The site to be bound on this ArsR family transcriptional regulator, from Planctomycetia, poses a problem of mixed chemistry. Leucine, methionine and aromatic side chains lie among acids, bases and amides, so a binder must cover nonpolar surface while compensating the polar groups that it removes from water.

The target sequence is MTAAMSQPSEPSDVPGVDACASYLKALADPHRLQIIRALQQGAMSVSDIALLLELEIANASHHLRVLYHAQIVTTHKEGKFVYYDLNPAFLKSKAASSFDFGCCKFDLRNLE

The starting design, a three-helix minibinder of 63 residues, is NEYKEELKKIFKKILALEKSGDDDEEAIEDLRKKFRKVIRENRKRRRAAGGEEAEEEEEEEDN

Modelled complex:
Amino acid sequence: MTAAMSQPSEPSDVPGVDACASYLKALADPHRLQIIRALQQGAMSVSDIALLLELEIANASHHLRVLYHAQIVTTHKEGKFVYYDLNPAFLKSKAASSFDFGCCKFDLRNLE
Amino acid sequence: NEYKEELKKIFKKILALEKSGDDDEEAIEDLRKKFRKVIRENRKRRRAAGGEEAEEEEEEEDN
């Protein structure tokens, strides 16, 4: 179980059952789905996400950590700020209208 | 807060375009570029104002 979660971000196509379940668990929260929708528009800091979605900073931070652990988001620093971005491995569609894990696809267009 | 309102306005426009059956990917991408630019401009403003505002953001030290 644990060994597969440390692999590099070269998703060869179809994840195993454990990885697939991990992605689904990370998406099983309304706030995390909203965060993904926000990040589809551009990379943001935790404070930007909290401000946009009207979440408490600590709540947004918690959810981003869950998404990060599942490899759904990545981070980078620009100056003092840490920015979160969607992992490009899951964005096969140019419009980013769906989020593709290989084992399943999620169309997030109607989520608000 | 002008920053918050501007981000929310652009976000809502993008969501509305996607909901309408979204064959206008170019328009959505143009709005996304504007969204990102607003974020970058705010970041520059906060950095120019000193460190206090940047410090209070949850920066998640490289833990």

All structures and outcomes described here are computed predictions, untested by experiment. At the outset, the binder's first helix lies against target Arg37, Gln41, Leu51 and Leu52, its second runs from target Gln41 past Met44 to Phe81, and its third touches target Ser47 and Phe81. Each variant is made from, and compared with, the best design so far, called the incumbent.

The predicted effect of Lys4→His + Leu15→Pro + Glu60→Thr is a sharp reduction in target engagement. His4 trades a salt bridge with target Glu54 for a hydrogen bond to target Asp48, Pro15 leaves target Arg37 for Glu112, and position 60 remains out of steady contact. The pose shifts, and binder Arg32 loses its hydrogen bond to target Gln41. Proline, which lacks a backbone amide hydrogen, may distort the first helix, although its effect is not isolated.

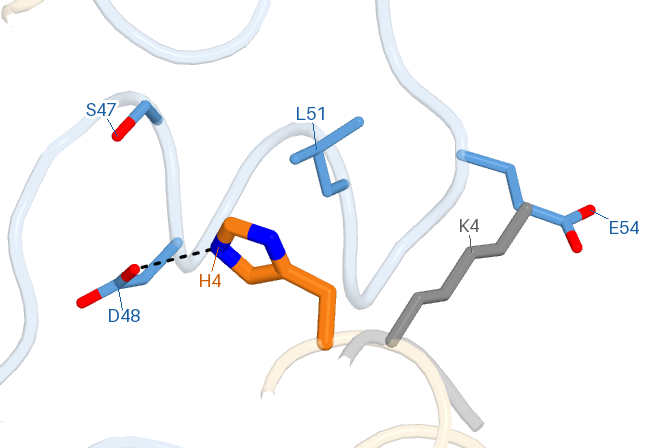
Lys4→His is shown with the old side chain in gray, the new one in orange, and target Ser47, Asp48, Leu51 and Glu54 in blue. Each close-up shows one of several predicted models, with close polar atoms joined by dashes; some don't hold up in repeat predictions, and the text doesn't count them.

With Glu18→Lys + Arg32→Lys + Glu59→Arg, the modelled affinity falls steeply. Charge reversal at position 18 removes the salt bridge with target Arg37 and the packing against target Arg109, plausibly replacing attraction with repulsion. Lys32 still rests on target Gln41 but no longer hydrogen bonds to it, while position 59 has no steady partner in either form.

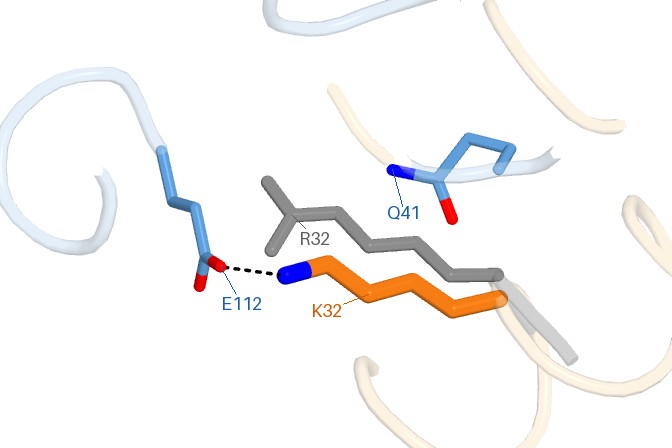
Arg32→Lys is shown with target Gln41 and Glu112, the old binder laid onto the new pose.

Introduced into this binder, Lys4→Asn + Lys8→Tyr + Ile39→Leu is predicted to be neutral. Both lysines give up salt bridges with target Glu54, but their replacements still cover target Leu51 and Leu52, and Leu39 adds target Asp48 to its contact with Met44. In the shifted pose, binder Arg43 and Glu57 pair with target Asp48 and Lys77, respectively, which may offset the losses.

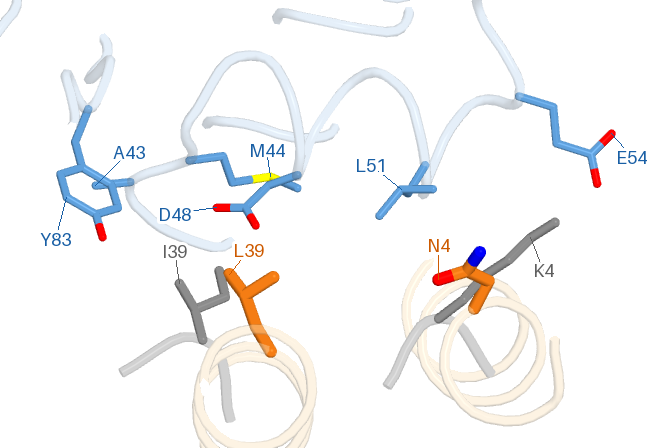
Ile39→Leu and Lys4→Asn are shown with target Met44, Asp48, Leu51 and Glu54.

Lys8→Met + Asp30→Glu + Glu60→Ala probably leaves the computed binding unchanged. Met8 preserves the packing against target Leu52 without the salt bridge to target Glu54, and the other edited positions make no lasting contact. The charge at position 8 therefore appears dispensable.

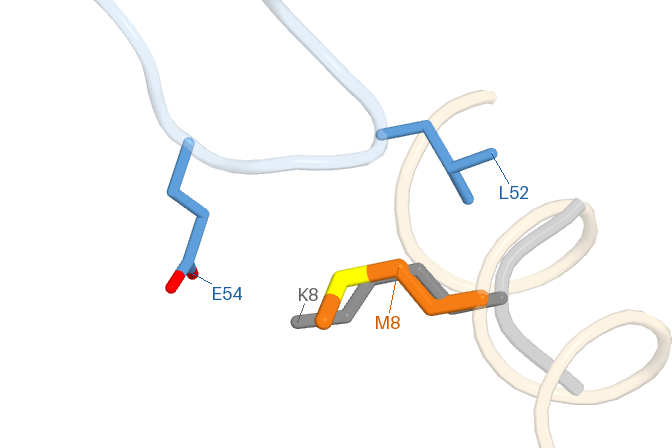
Lys8→Met is shown beside target Leu52 and Glu54.

Predicted binding strength for the Phe11→Tyr + Arg43→Pro + Glu59→Ala variant seems level with that of the incumbent. Tyr11 keeps target Ala38, Gln41 and Leu52 but leaves Arg37, and Ala59 stays clear of the target. Pro43 abandons target Glu78, Phe81 and Tyr83. The pose shifts, however, and binder Arg45 takes over the salt bridge to target Glu78 and the packing against Phe81, perhaps masking the cost of the proline.

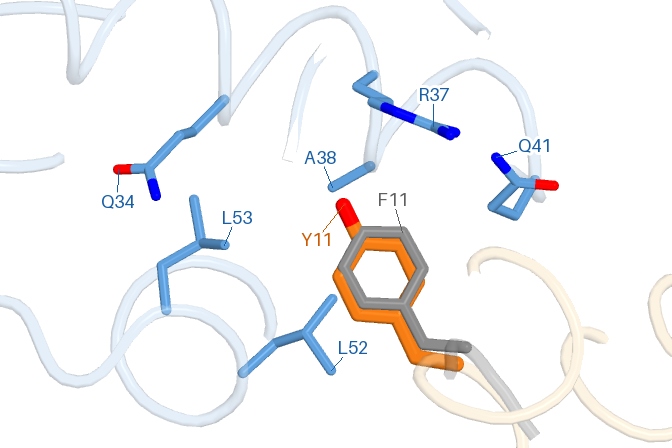
Phe11→Tyr is shown among target Arg37, Ala38, Gln41 and Leu52.

Lys8→Met + Glu61→Arg + Asp62→Leu improves predicted engagement, and this variant becomes the incumbent. Leu62 settles against target Tyr68, offering the ring a nonpolar surface where aspartate had no steady contact. Elsewhere in the third helix, Glu52 meets target Phe81 and Glu55 hydrogen bonds to target Ser47. Since Met8, still on target Leu52, has already appeared in a neutral variant, the gain probably comes from the end of the third helix. Arg61 has no steady partner here, but its contribution cannot be separated from that of Leu62.

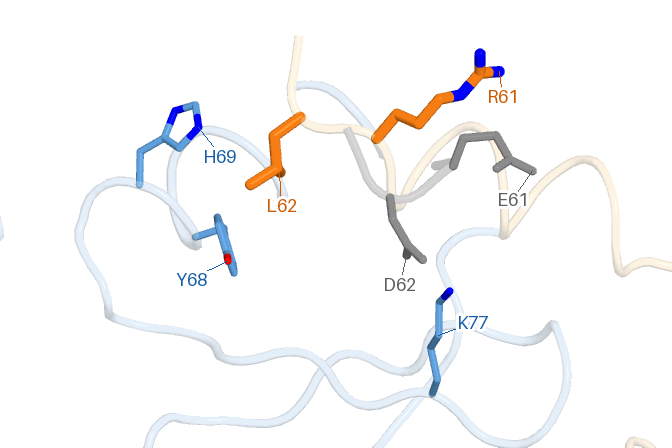
Glu61→Arg and Asp62→Leu are shown with target Tyr68, His69 and Lys77.

With Lys4→Leu + Gly51→Trp, the expected affinity drops severely. The complex cannot be modelled with confidence, so no new contacts explain the result. Leucine cannot keep the salt bridge to target Glu54, but neither could the tolerated asparagine. One possibility is that tryptophan is too bulky where glycine only grazed target Phe81.

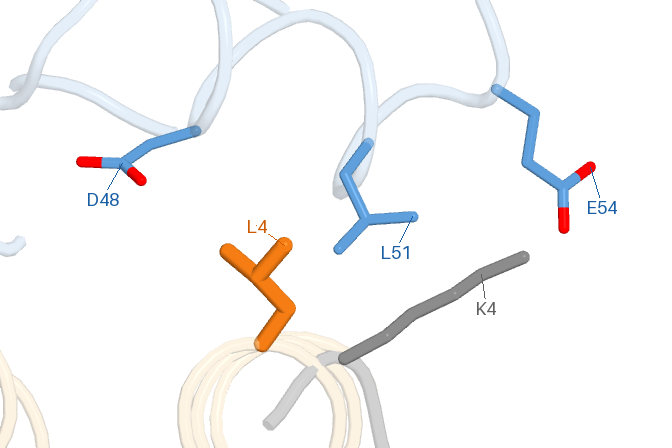
Lys4→Leu is shown with target Asp48, Leu51 and Glu54.

Introducing Glu52→Ser + Glu55→Gln + Glu57→Gln makes little difference to predicted binding. Ser52 withdraws from target Phe81, while Gln55 takes up contact with that ring in place of the hydrogen bond to target Ser47. Position 57 has no persistent partner before or after. These third-helix charges thus seem to matter little.

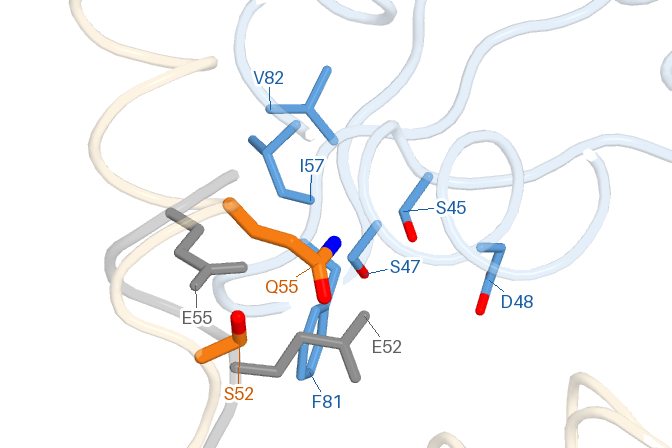
Glu55→Gln and Glu52→Ser are shown near target Ser47 and Phe81.

Phe11→Leu + Glu55→Asp probably makes a worse binder, as modelled. Phenylalanine spans target Arg37, Ala38, Gln41 and Leu52, whereas leucine reaches only Gln41, and binder Phe35 also loses target Leu52. Asp55 keeps the hydrogen bond to target Ser47 and adds contact with Phe81, so the missing aromatic ring is the likelier cause.

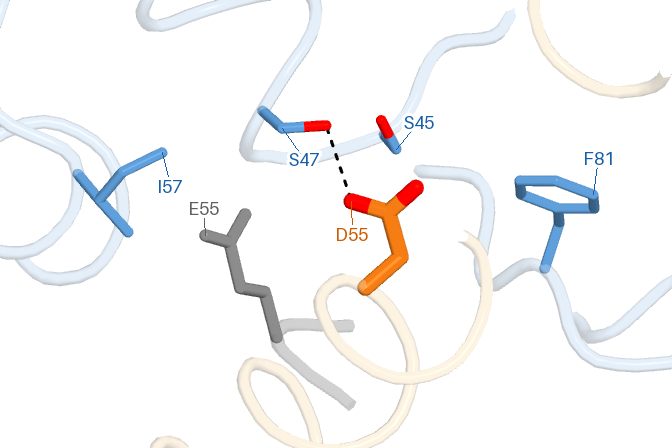
Glu55→Asp is shown with target Ser45, Ser47, Ile57 and Phe81.

Computed binding strength for Phe11→Tyr + Arg43→Met seems higher than for the incumbent, and both edits are carried forward. Tyr11 maintains a ring against target Ala38, Gln41 and Leu52. Met43 forgoes the salt bridge to target Glu78 and a hydrogen bond to target Tyr83 but packs against both residues and Phe81, and binder Ile39 now reaches target Tyr83 too. A flexible nonpolar chain plausibly suits this aromatic patch. Tyr11 brought no net gain in the variant containing Pro43, which hints at a role for methionine without isolating it.

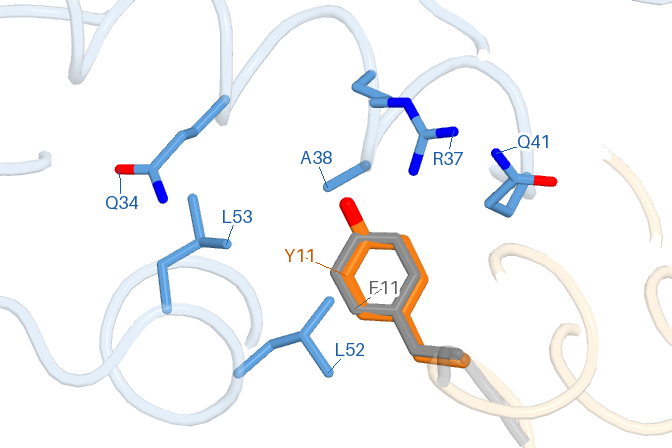
Phe11→Tyr is shown with target Gln34, Arg37, Ala38, Gln41, Leu52 and Leu53.

After Asp24→Asn + Glu59→Ala + Asn63→Gln, predicted engagement is comparable to that of the incumbent. Glu59, which by now packs against target Lys77 and Val82 and forms a salt bridge with the lysine, gives way to an alanine that scarcely reaches either. The two loop positions lie outside the interface. The ion pair apparently adds little, as is common when water competes for the charges.

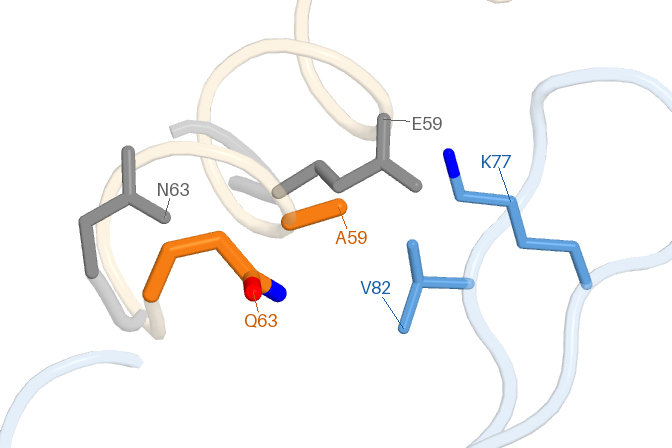
Glu59→Ala and Asn63→Gln are shown with target Lys77 and Val82.

With Glu55→Asp + Asn63→Gln, the modelled affinity stays about where it was. The shorter acid keeps target Phe81 but loses the hydrogen bond to target Ser47, and Gln63 remains free. This tolerance of Asp55 strengthens the inference that Leu11 was the liability when the two appeared together.

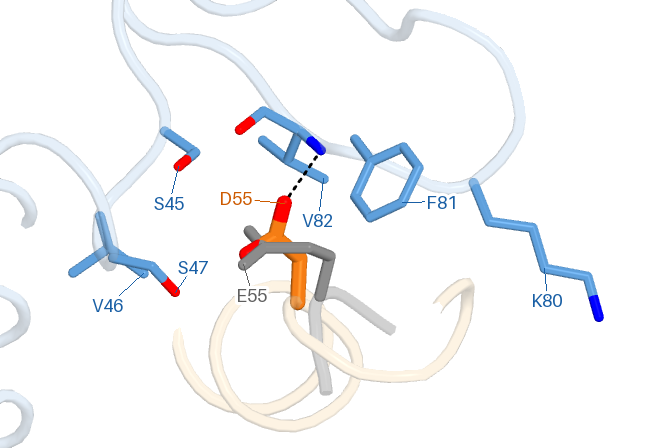
Glu55→Asp is shown near target Ser47, Lys80, Phe81 and Val82.

Introduced together, Tyr11→Trp + Glu59→Ile + Arg61→His are a major setback for predicted binding. Tryptophan extends the contacts at position 11 to target Arg37 and Leu53, but the third helix loses ground: Ile59 leaves target Lys77 and Val82, and His61 lacks the backbone hydrogen bond that Arg61 now makes with target Arg65, though it also removes a close approach of like charges. Binder Ile39 loses target Tyr83 as well. The larger ring may disturb the fit, or the other edits may release the third helix; either way, broader local contact does not ensure a better interface.

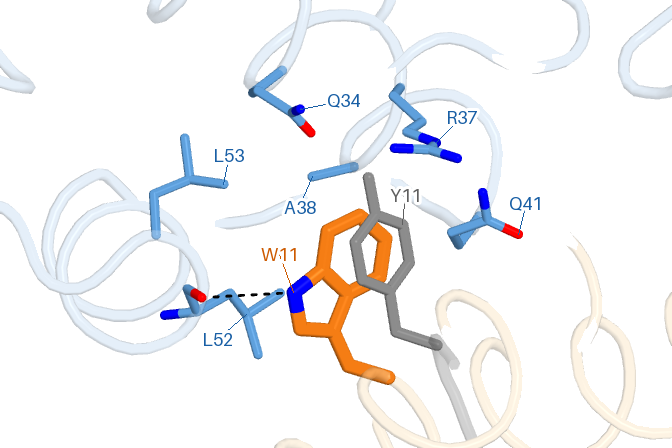
Tyr11→Trp is shown among target Arg37, Ala38, Gln41, Leu52 and Leu53.

Leu15→Met + Asp23→Gly is probably a neutral change for computed binding. Met15 retains target Arg37 and also reaches target Gln41, while loop position 23 has no steady contact before or after. Leucine and methionine both favor helices, and either seems able to cover the nonpolar stem of the arginine.

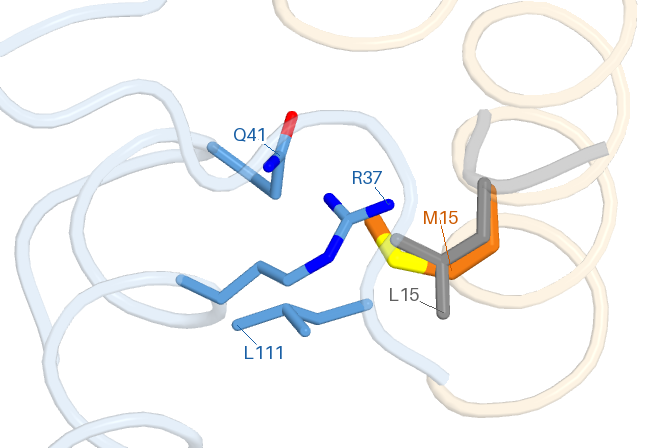
Leu15→Met is shown with target Arg37, Gln41 and Leu111.

Predicted binding strength for Glu18→Pro + Arg32→Asn seems far lower than for the incumbent. Pro18 loses target Arg37 and Arg109, and the short Asn32 only brushes target Gln41. The pose shifts, parting binder Tyr3 from target Leu51 and binder Lys4 from target Glu54. Editing positions 18 and 32 together again proves costly, which suggests that at least one is a polar anchor, although proline may also damage the helix.

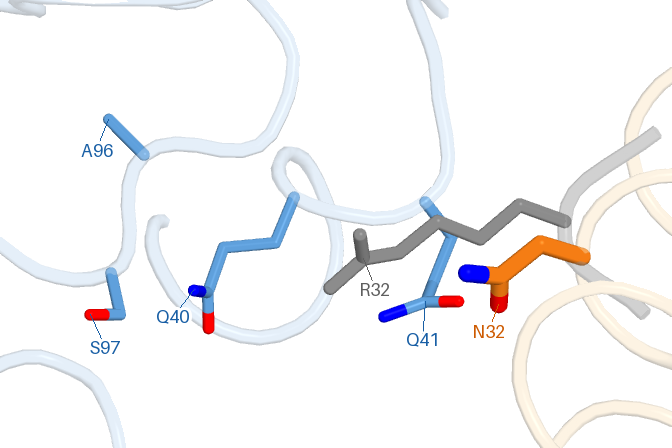
Arg32→Asn is shown with target Gln40, Gln41, Ala96 and Ser97.

Tyr3→Val + Arg47→His reduces modelled engagement. Valine cannot make tyrosine's hydrogen bond to target Asp48 and hardly reaches target Leu51, whereas His47 lies against target Phe81 just as arginine does. The loss is therefore more readily attributed to position 3.

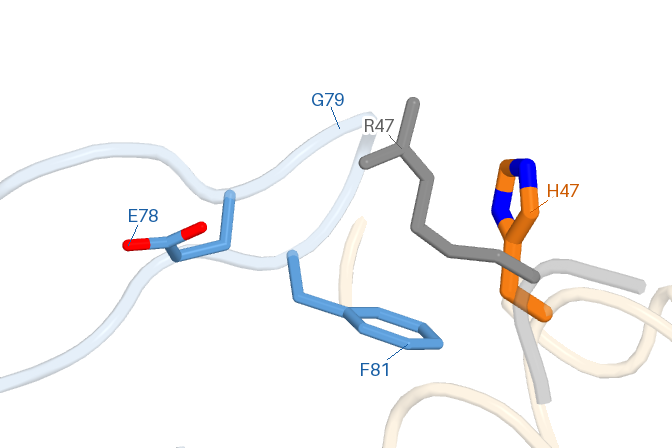
Arg47→His is shown beside target Glu78, Gly79 and Phe81.

With Arg36→Leu + Glu55→Ala + Leu62→Tyr, the predicted affinity falls. Leu36 keeps target Gly42, but in a shifted pose Ala55 loses target Ser47 and Phe81, and Tyr62 fails to occupy leucine's place against target Tyr68 and Tyr84. Weaker attachment of the third helix is a plausible explanation, to which either of its edits could contribute.

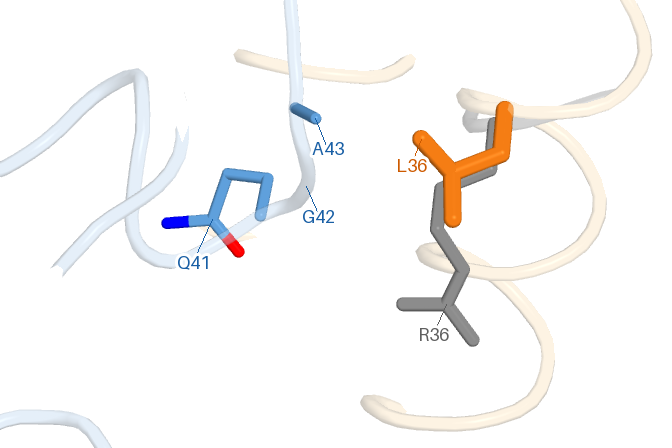
Arg36→Leu is shown with target Gln41, Gly42 and Ala43.

Introduced into the incumbent, Leu15→Phe + Leu62→Phe is a setback for computed binding. Phe15 adds target Leu111 to its contact with Arg37, but binder Glu18 loses its salt bridge to that arginine. Phe62 leaves target Tyr68 and Tyr84 and merely skims target Ser61 and Arg65. Rigid rings may fit these positions less well than leucine, though their separate costs are unknown.

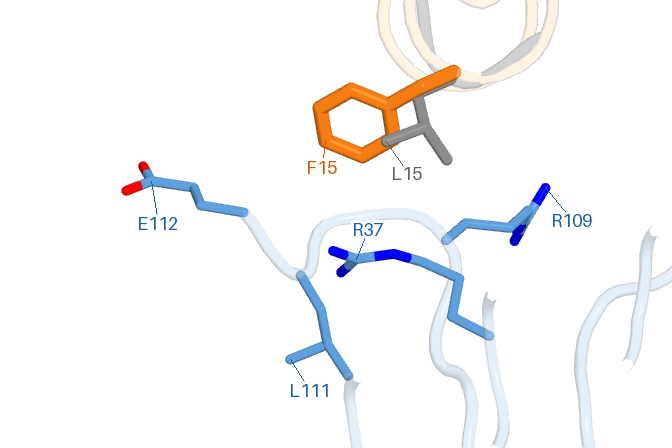
Leu15→Phe is shown with target Arg37, Arg109, Leu111 and Glu112.

The best design overall carries Lys8→Met + Phe11→Tyr + Arg43→Met + Glu61→Arg + Asp62→Leu. It is predicted to bind better than the starting design, with a confidently modelled interface.

Its sequence is NEYKEELMKIYKKILALEKSGDDDEEAIEDLRKKFRKVIRENMKRRRAAGGEEAEEEEEERLN

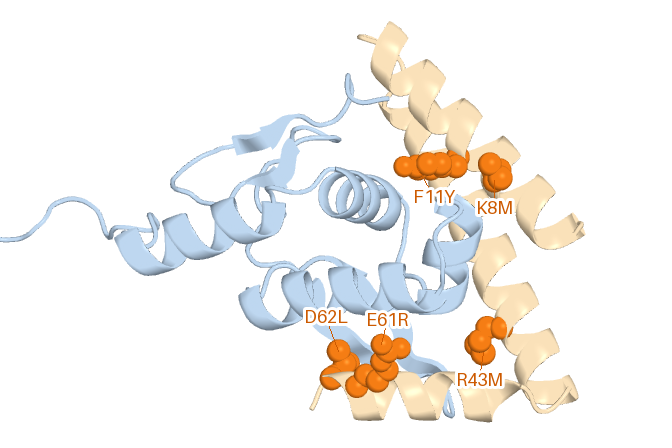
The final complex is shown with the target in pale blue, the binder in pale orange, and the side chains that differ from the start as orange spheres.

The predictions favor a binder with phenylalanine or tyrosine at position 11, covering target Ala38, Gln41 and Leu52, with binder Phe35 sharing the last two. Around this center they favor keeping Glu18 paired with target Arg37, Arg32 hydrogen bonded to target Gln41, leucine or methionine at position 15, and Tyr3 against target Asp48 and Leu51. Both predicted gains accompany the replacement of a charge by an aliphatic side chain facing aromatic rings: Met43 against target Phe81 and Tyr83, and Leu62 against target Tyr68 and Tyr84. By contrast, the charges at binder positions 4, 8, 52, 55, 57 and 59 can each be removed in at least one variant without evident cost.

The predictions disfavor proline in the first helix, charge reversal at position 18, leucine or tryptophan at 11, valine at 3, and aromatic rings at 15, 51 or 62. Because each of these comes with other edits, they are inferred risks rather than individually established ones.